The target is a P-II family nitrogen regulator from Eubacteriaceae, possibly one domain of the full protein. Its site is a mostly helical surface, bordered by loops, that mixes hydrophobic and charged side chains.

Target sequence: MKFSRVEIVTDNAKLETLLSAVGQYGISGITVYQVLGCGVQYGSKEYEGESKKTPTLLPKQVAMVVMPTDQVDAFLKFVSEELYTGHIGDGKIFVSDIQEIMRVRTGEVGIEALEPQKH

Starting antibody Fv: VH: EVQLVESGGGLVQPGGSLRLSCAASGFTFSDYAMTWVRQAPGKGLEWVSVIWNNGSTNYADSVKGRFTISRHNSKNTLFLQMNSLRAEDTAVYYCARIQFLNRFDVWGQGTTVTVSS VL: DIQMTQSPSSLSASVGDRVTITCRASQSIRSRLNWYQQKPGKAPKLLIFAADLLHTGAPSRFSGSGSGTDFTLTISSLQPEDFATYYCQQGFNDKAFTFGQGTKLEIK

Predicted complex (target, then binder):
């Protein structure tokens, strides 16, 4: 089974909106980490007439979840509808391949490492 | 294998009560919203009720005040308490699992409720 | 409540035909439209969700399209096992889910 890591780079208000929406469906296994990032505005043609500037890093949040790859398209559609405003700053979603998943306590690998323990 | 199995259907007189059960297996029951959908003989599908994983509930207007959806997460069981039954409640009752984007991705086989004198 | 209207109510077609069924919502539901197949005496099965995503295990001859209020289910080459009734369901208003009235597909 193939797995993907989904990383949603967003701000604190959108993260709270996302967590509220996913909590309604019991989606779990989300890890949040704090980062600094710069906006896409520095690379936009809309700013072509401006002086080049050092990127300004702003606080951002990343929500990360690992899931079977065949669920990713549905999840991306869900997240984009929950967070879409149509503006620069809506954030980005990165999808990466995951080679392996292991539960540290039991040594279970693959899908069993994501599922509830069956003892 | 993900499974839902309904039980508790039967024949009941108007004004009577029945309690339906839906036994879930093969998935983490507490992670999912659950729903009841019914189908009267020869008719289409009618949504009845939902219970969300946080315990909140919603009902179709046709059953509000008479039916109560509930769940027992540690026993992997969904319930529908049906009171003040009417002839128009006669149907096959399906339980289903709700996935994000509000799709009903797993259905039970149904249990038949007949309300008649 | 959001009313869902399917067209046609029934149709007959031959094996190999391209079949199209439509579903209209009384207000915008964005992409939150799901399609189910039900054979006589059986529970419904999910085919398409979120307007255009194929459910795992559903045959690739089924496809969906649309957004807003107008949605279409297409069977590209009808097979004998596709004899069934098809329902659309809106997932937008999660306080009151609703189904279309159904489309009965008969194989000639």
């Amino acid at each position: 089974m193939k797995f993907s890591r989904v990383e949603i780079v967003t701000d604190n208000a959108k993260l709270e909106t996302l967590l509220s929406a996913v909590g309604q469906y019991g989606i779990s296994g989300i890890t949040v980490y704090q980062v600094l990032g710069c906006g896409v505005q520095y690379g936009s043609k809309e700013y072509e007439g401006e002086s080049k500037k050092t990127p300004t890093l702003l606080p951002k949040q990343v929500a990360m979840v690992v899931m079977p790859t065949d669920q990713v398209d549905a999840f991306l559609k869900f997240v984009s509808e929950e967070l879409y405003t149509g503006h620069i700053g809506d954030g980005k979603i990165f999808v990466s391949d995951i080679q392996e998943i292991m539960r540290v306590r039991t040594g279970e690998v693959g899908i069993e490492a994501l599922e509830p323990q069956k003892h | 294998e993900v499974q839902l199995v309904e039980s508790g259907g039967g024949l009941v007189q108007p004004g009577g009560s029945l309690r339906l059960s839906c036994a879930a297996s093969g998935f983490t029951f507490s992670d999912y919203a659950m729903t009841w959908v019914r189908q009267a003989p020869g008719k289409g599908l009618e949504w009845v009720s939902v219970i969300w994983n946080n315990g909140s509930t919603n009902y179709a207007d046709s059953v509000k005040g008479r039916f109560t959806i509930s769940r027992h997460n540690s026993k992997n069981t969904l319930f529908l308490q049906m009171n003040s039954l009417r002839a128009e409640d006669t149907a096959v009752y399906y339980c289903a699992r709700i996935q994000f984007l509000n799709r009903f991705d797993v259905w039970g086989q149904g249990t038949t409720v007949t309300v008649s004198s | 409540d959001i009313q869902m209207t399917q067209s046609p109510s029934s149709l007959s077609a031959s094996v190999g035909d391209r079949v199209t069924i439509t579903c209209r919502a009384s207000q915008s539901i964005r992409s939150r439209l799901n399609w189910y197949q039900q054979k006589p005496g059986k529970a419904p099965k999910l085919l398409i969700f979120a307007a255009d995503l194929l459910h795992t295990g559903a045959p690739s001859r089924f496809s969906g399209s649309g957004s807003g209020t107008d949605f279409t289910l297409t069977i590209s080459s009808l097979q004998p096992e596709d004899f069934a009734t098809y329902y659309c369901q809106q997932g937008f208003n999660d306080k009151a889910f609703t189904f279309g009235q159904g489309t009965k597909l008969e194989i000639k």

Structures and binding outcomes here are all computed, so experiments could show something different. Numbering is sequential along each chain. HC and LC mark the antibody's heavy and light chains, and unmarked residues are the target's. Each mutant is compared with the template, the best design so far.

The first mutant combines LC R30N, F49L, D52I and L53Y. LC Arg30 grazes Glu81 and Tyr84, LC Phe49 meets Ala74, LC Asp52 pairs with Lys77, and LC Leu53 lies against Ala74 and Lys77. The result is a large predicted loss, with no reliable binding mode. Removing the salt bridge to Lys77 may contribute.

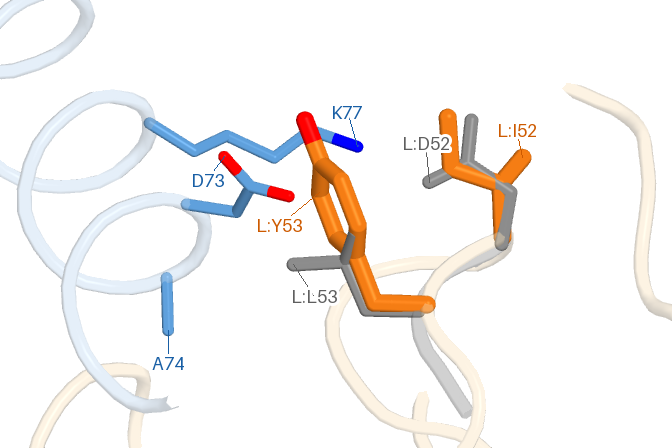
LC L53Y and D52I, overlaid on the template's pose near Asp73, Ala74 and Lys77, with old side chains gray, new ones orange and target residues blue. These views use one predicted model apiece and draw its polar contacts as dashes; some don't hold up in repeat predictions, and the text doesn't count them.

HC T28M and W52M come with LC R32N and L53N. HC Thr28 touches Pro116, HC Trp52 covers Gln24 and Tyr25, LC Arg32 forms salt bridges with Glu81 and Glu82, and LC Leu53 meets Ala74 and Lys77. This is expected to hurt badly. Placement becomes uncertain, plausibly because charge pairing and hydrophobic contact are disturbed together.

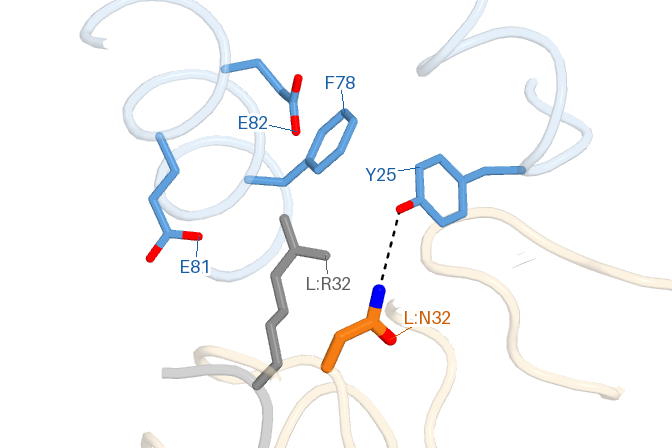
LC R32N with Tyr25, Phe78, Glu81 and Glu82.

HC F100I changes a CDR-H3 ring seated among Tyr25, Ile27, Ala74, Phe75 and Phe78, while LC H55Y changes a residue without lasting target contact. The pair gives a predicted gain and becomes the template. HC Ile100 keeps those neighbours except Ile27, LC Tyr55 stays clear, and HC Thr28 leaves Pro116. A compact, branched side chain may suit this hydrophobic patch, though neither mutation is tested alone.

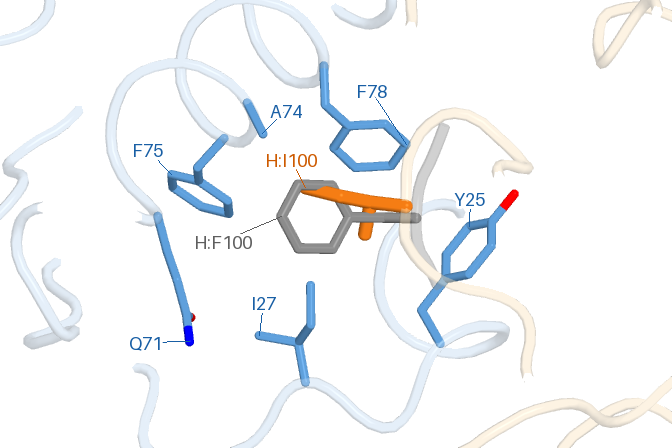
HC F100I among Tyr25, Ile27, Ala74, Phe75 and Phe78.

Of the residues replaced in HC F29I, Y32N, N53S and N54T, only HC Asn53 steadily contacts the target, at Gln24 and Tyr25. The set is predicted to be helpful and is carried forward. HC Ser53 makes a backbone-to-backbone hydrogen bond with Gln24 and still meets Tyr25. HC Asn32 brushes Tyr25, HC Thr54 brushes Gly23 and Gln24, and HC Ile29 stays away. The smaller serine may let CDR-H2 approach more closely.

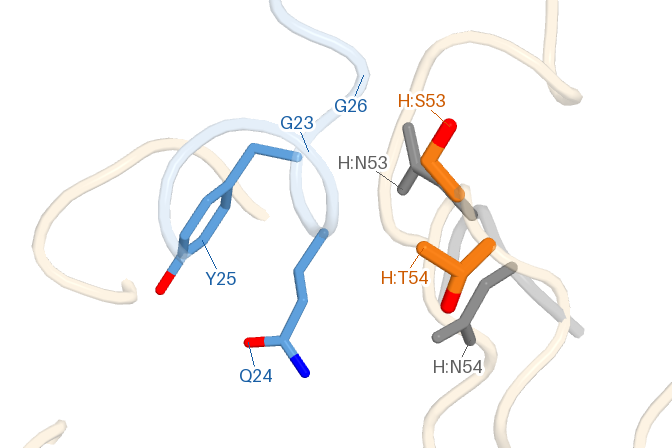
HC N53S and N54T beside Gly23, Gln24, Tyr25 and Gly26.

LC S31R and R32N replace a serine that hydrogen-bonds to Glu81 and the arginine bridging Glu81 and Glu82. A large predicted loss follows, without a dependable pose. Moving the positive charge along by one residue apparently cannot preserve the pairing.

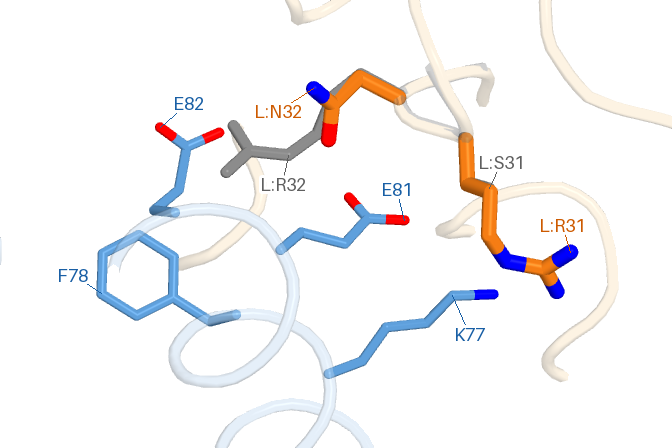
LC S31R and R32N, overlaid on the template's pose near Lys77, Phe78, Glu81 and Glu82.

HC N32Y and I100R are paired with LC D94N and K95L. HC Ile100 occupies the hydrophobic patch, HC Asn32 skims Tyr25, LC Asp94 skims Gln24, and LC Lys95 has no regular partner. The mutant is predicted to be very harmful and has no settled position. Burying arginine's charge among aromatic rings is a likely cost.

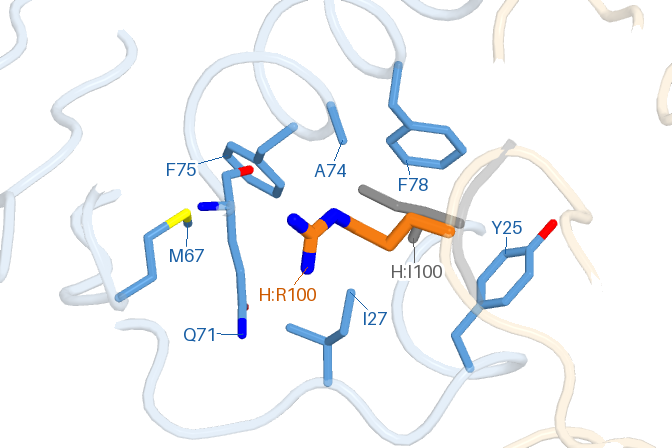
HC I100R, overlaid on the template's pose near Tyr25, Ala74, Phe75 and Phe78.

HC L101W and LC L53Q alter two leucines, the former against Ala74, Lys77 and Phe78, the latter against Lys77. Together they are expected to hurt greatly, and the complex is poorly defined. Tryptophan may crowd the helix, while glutamine offers less nonpolar surface to lysine's carbon chain.

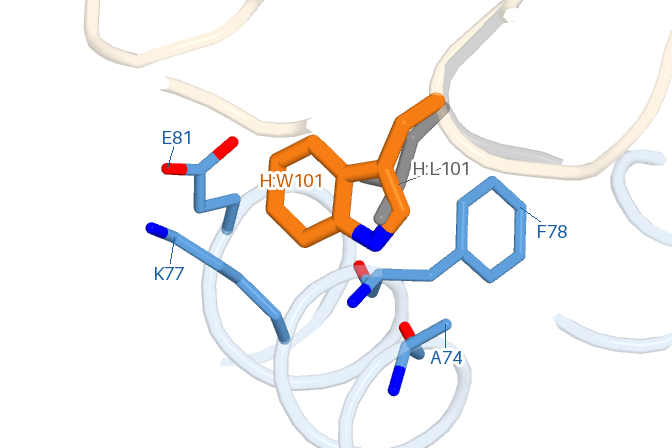
HC L101W, overlaid on the template's pose near Ala74, Lys77, Phe78 and Glu81.

In LC R30H with L53Y, the original arginine hydrogen-bonds to the backbone of Glu81 and the leucine rests on Lys77. The predicted loss is large, and no convincing pose emerges. Histidine may not reach that backbone, or tyrosine may be too bulky.

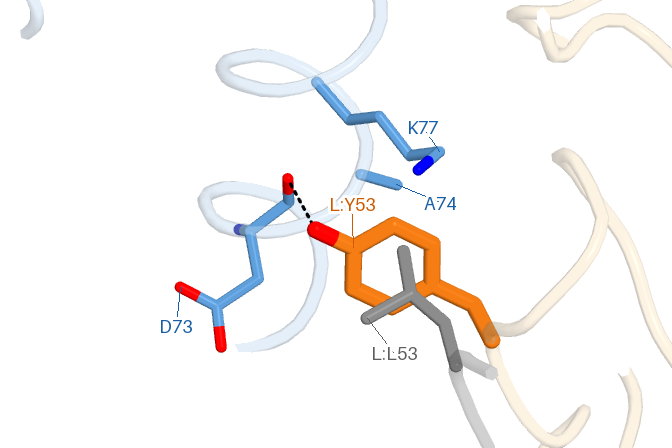
LC L53Y beside Asp73, Ala74 and Lys77.

HC N32D, I98L and I100H accompany LC R32F. HC Asn32 and HC Ile98 lightly touch Tyr25, HC Ile100 fills the hydrophobic patch, and LC Arg32 holds the glutamates. This mutant is predicted to be severely harmful, with its placement unresolved. A polar ring in the patch and the missing salt bridges could each be responsible.

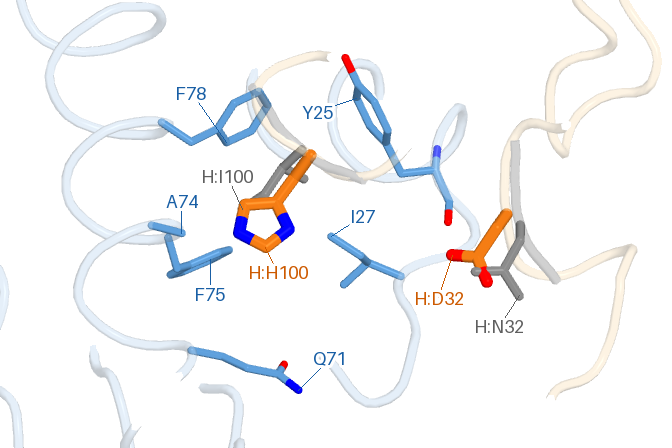
HC I100H and N32D, overlaid on the template's pose near Tyr25, Ala74, Phe75 and Phe78.

HC I98L and LC R30K change a glancing contact with Tyr25 and the hydrogen bond to Glu81's backbone. They are predicted to be harmless but no improvement, so the template stays. HC Leu98 sits more fully against Tyr25, while LC Lys30 only grazes Glu81. HC Thr54 gains Gln24 and LC Arg32 gains Phe78, but HC Ser53 leaves Tyr25 and LC Leu53 leaves Lys77. These shifts may cancel.

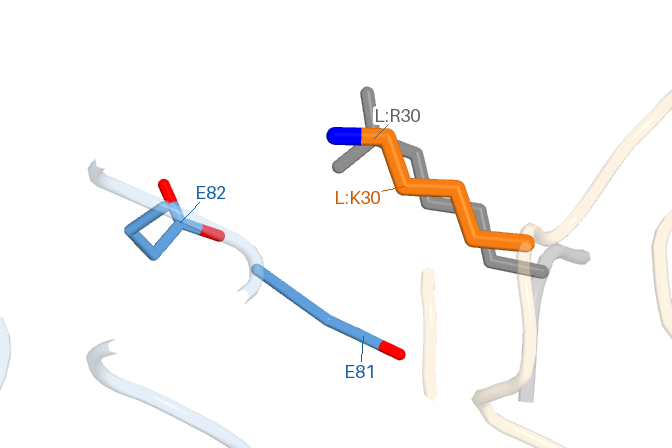
LC R30K near Glu81 and Glu82.

HC I98M and LC S31R replace the isoleucine skimming Tyr25 and the serine bonded to Glu81. This brings a large predicted loss and an uncertain pose. With LC Arg32 retained this time, the added arginine may itself be a problem, perhaps through crowding or repulsion from Lys77.

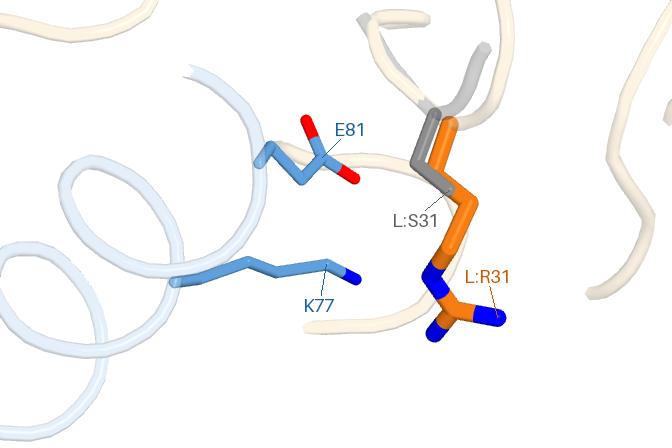
LC S31R, overlaid on the template's pose near Lys77 and Glu81.

HC S53I and LC L53R replace the serine adjoining Gln24 and Tyr25 and the leucine against Lys77. The combination is expected to hurt substantially, leaving no trustworthy arrangement. Isoleucine may obstruct the backbone hydrogen bond, and arginine would put like charges side by side.

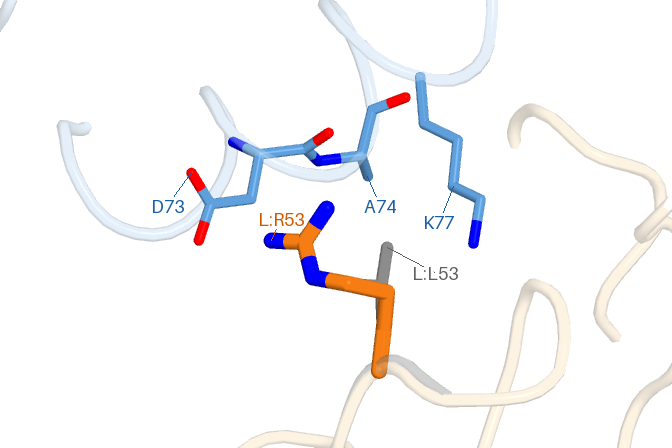
LC L53R, overlaid on the template's pose near Asp73, Ala74 and Lys77.

HC L101I reshapes the leucine against Ala74, Lys77 and Phe78, and LC S31A removes the hydroxyl facing Glu81. The outcome is a predicted loss. HC Ile101 misses Ala74, and LC Ala31 merely brushes Lys77 and Glu81. New contacts from LC Arg30 to Glu81 and LC Arg32 to Phe78 apparently fail to compensate.

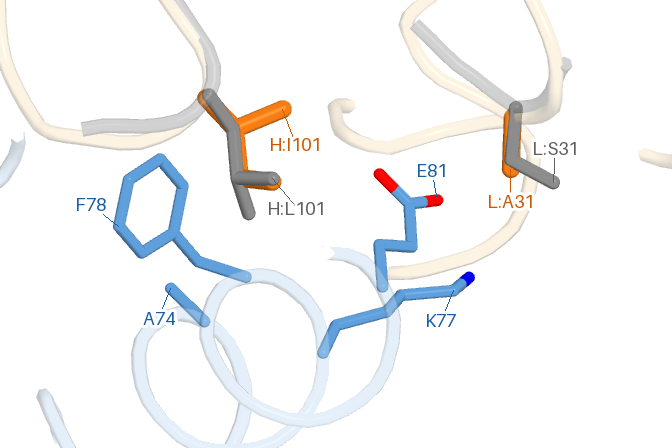
HC L101I and LC S31A with Ala74, Lys77, Phe78 and Glu81.

HC D31Q changes an aspartate loosely touching Tyr25, Gly26 and Pro116, while LC F92N and K95E change residues without persistent contacts. The mutant is expected to help and becomes the template. HC Gln31 settles against Pro116, LC Arg30 adds contact with Glu81, LC Ser31 gains a backbone hydrogen bond to it, and LC Leu53 moves from Lys77 to Ala74. Both new LC residues stay off the target, so contacts do not explain their part.

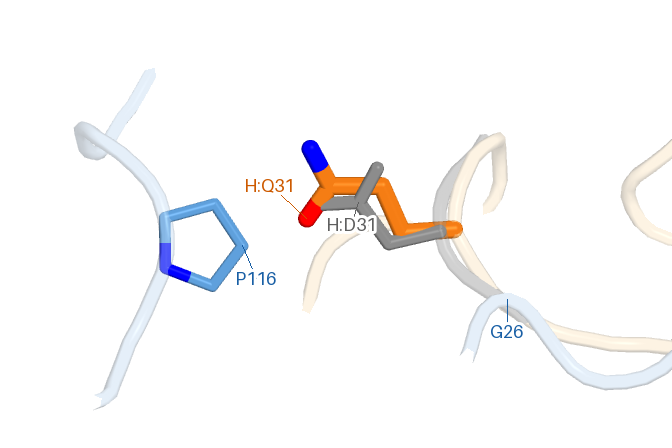
HC D31Q beside Gly26 and Pro116.

HC L101Y and LC R32N replace the leucine on Ala74, Lys77 and Phe78 and the arginine paired with both glutamates. The predicted loss is large. The antibody shifts, neither new residue keeps hold of the target, HC Ser53 leaves Tyr25, and LC Arg30 leaves Glu81. Extra bulk and lost charge pairing may both displace it.

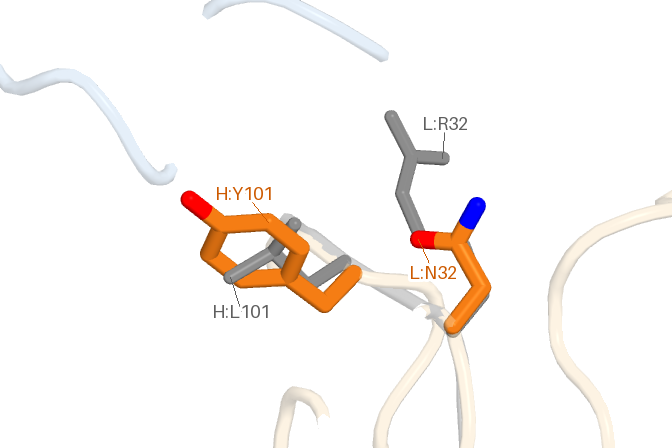
HC L101Y and LC R32N, with the template overlaid on the new pose and no target residue close enough to draw.

HC W52Y and I100V shrink the ring over Gln24 and Tyr25 and the isoleucine in the hydrophobic patch. The pair is predicted to be harmful. HC Tyr52 keeps both neighbours, but HC Val100 loses Phe75, suggesting it is too short. HC Ala33 and LC Asp94 gain contact with Tyr25, while HC Ser53 loses it and LC Arg30 releases Glu81.

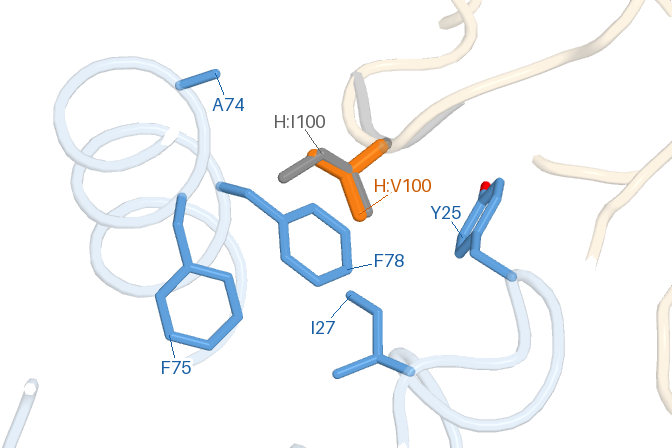
HC I100V among Tyr25, Ile27, Ala74, Phe75 and Phe78.

The best design carries HC F29I, D31Q, Y32N, N53S, N54T and F100I, plus LC H55Y, F92N and K95E. It shows a large predicted gain over the start and a confidently modelled interface.

Final sequence: VH: EVQLVESGGGLVQPGGSLRLSCAASGFTISQNAMTWVRQAPGKGLEWVSVIWSTGSTNYADSVKGRFTISRHNSKNTLFLQMNSLRAEDTAVYYCARIQILNRFDVWGQGTTVTVSS VL: DIQMTQSPSSLSASVGDRVTITCRASQSIRSRLNWYQQKPGKAPKLLIFAADLLYTGAPSRFSGSGSGTDFTLTISSLQPEDFATYYCQQGNNDEAFTFGQGTKLEIK

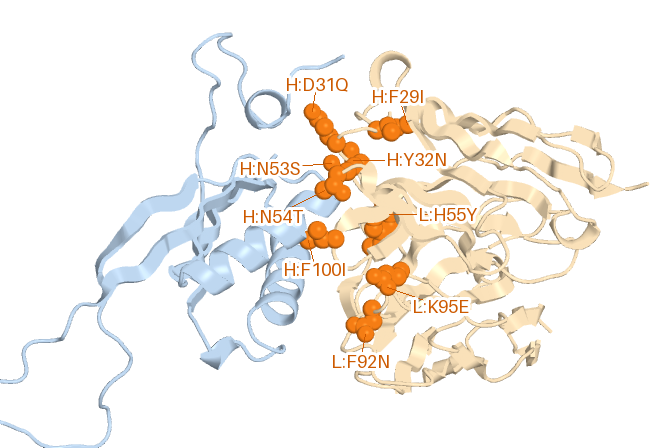
The final complex, with the target pale blue, the antibody pale orange and side chains that differ from the start as orange spheres.

Because mutations come in groups, individual preferences remain inferences. The predictions favor medium-sized aliphatic residues against Tyr25, Ala74, Phe75 and Phe78, supplied by HC Ile100 and HC Leu101. Around Gln24 and Tyr25, they favor HC Trp52, a small HC Ser53 and the hydrogen bond from HC Asn102 to Tyr25, with HC Gln31 reaching Pro116 nearby.

The charged part of the site appears to want complementary partners: LC Arg32 for Glu81 and Glu82, LC Ser31 and LC Arg30 hydrogen-bonding to Glu81, and LC Asp52 for Lys77, beside a nonpolar LC Leu53. Every mutant replacing LC Arg32 or LC Leu53 shows a large predicted loss. The predictions also argue against polar or charged residues at HC position 100, large rings at HC position 101, and arginine at LC position 31.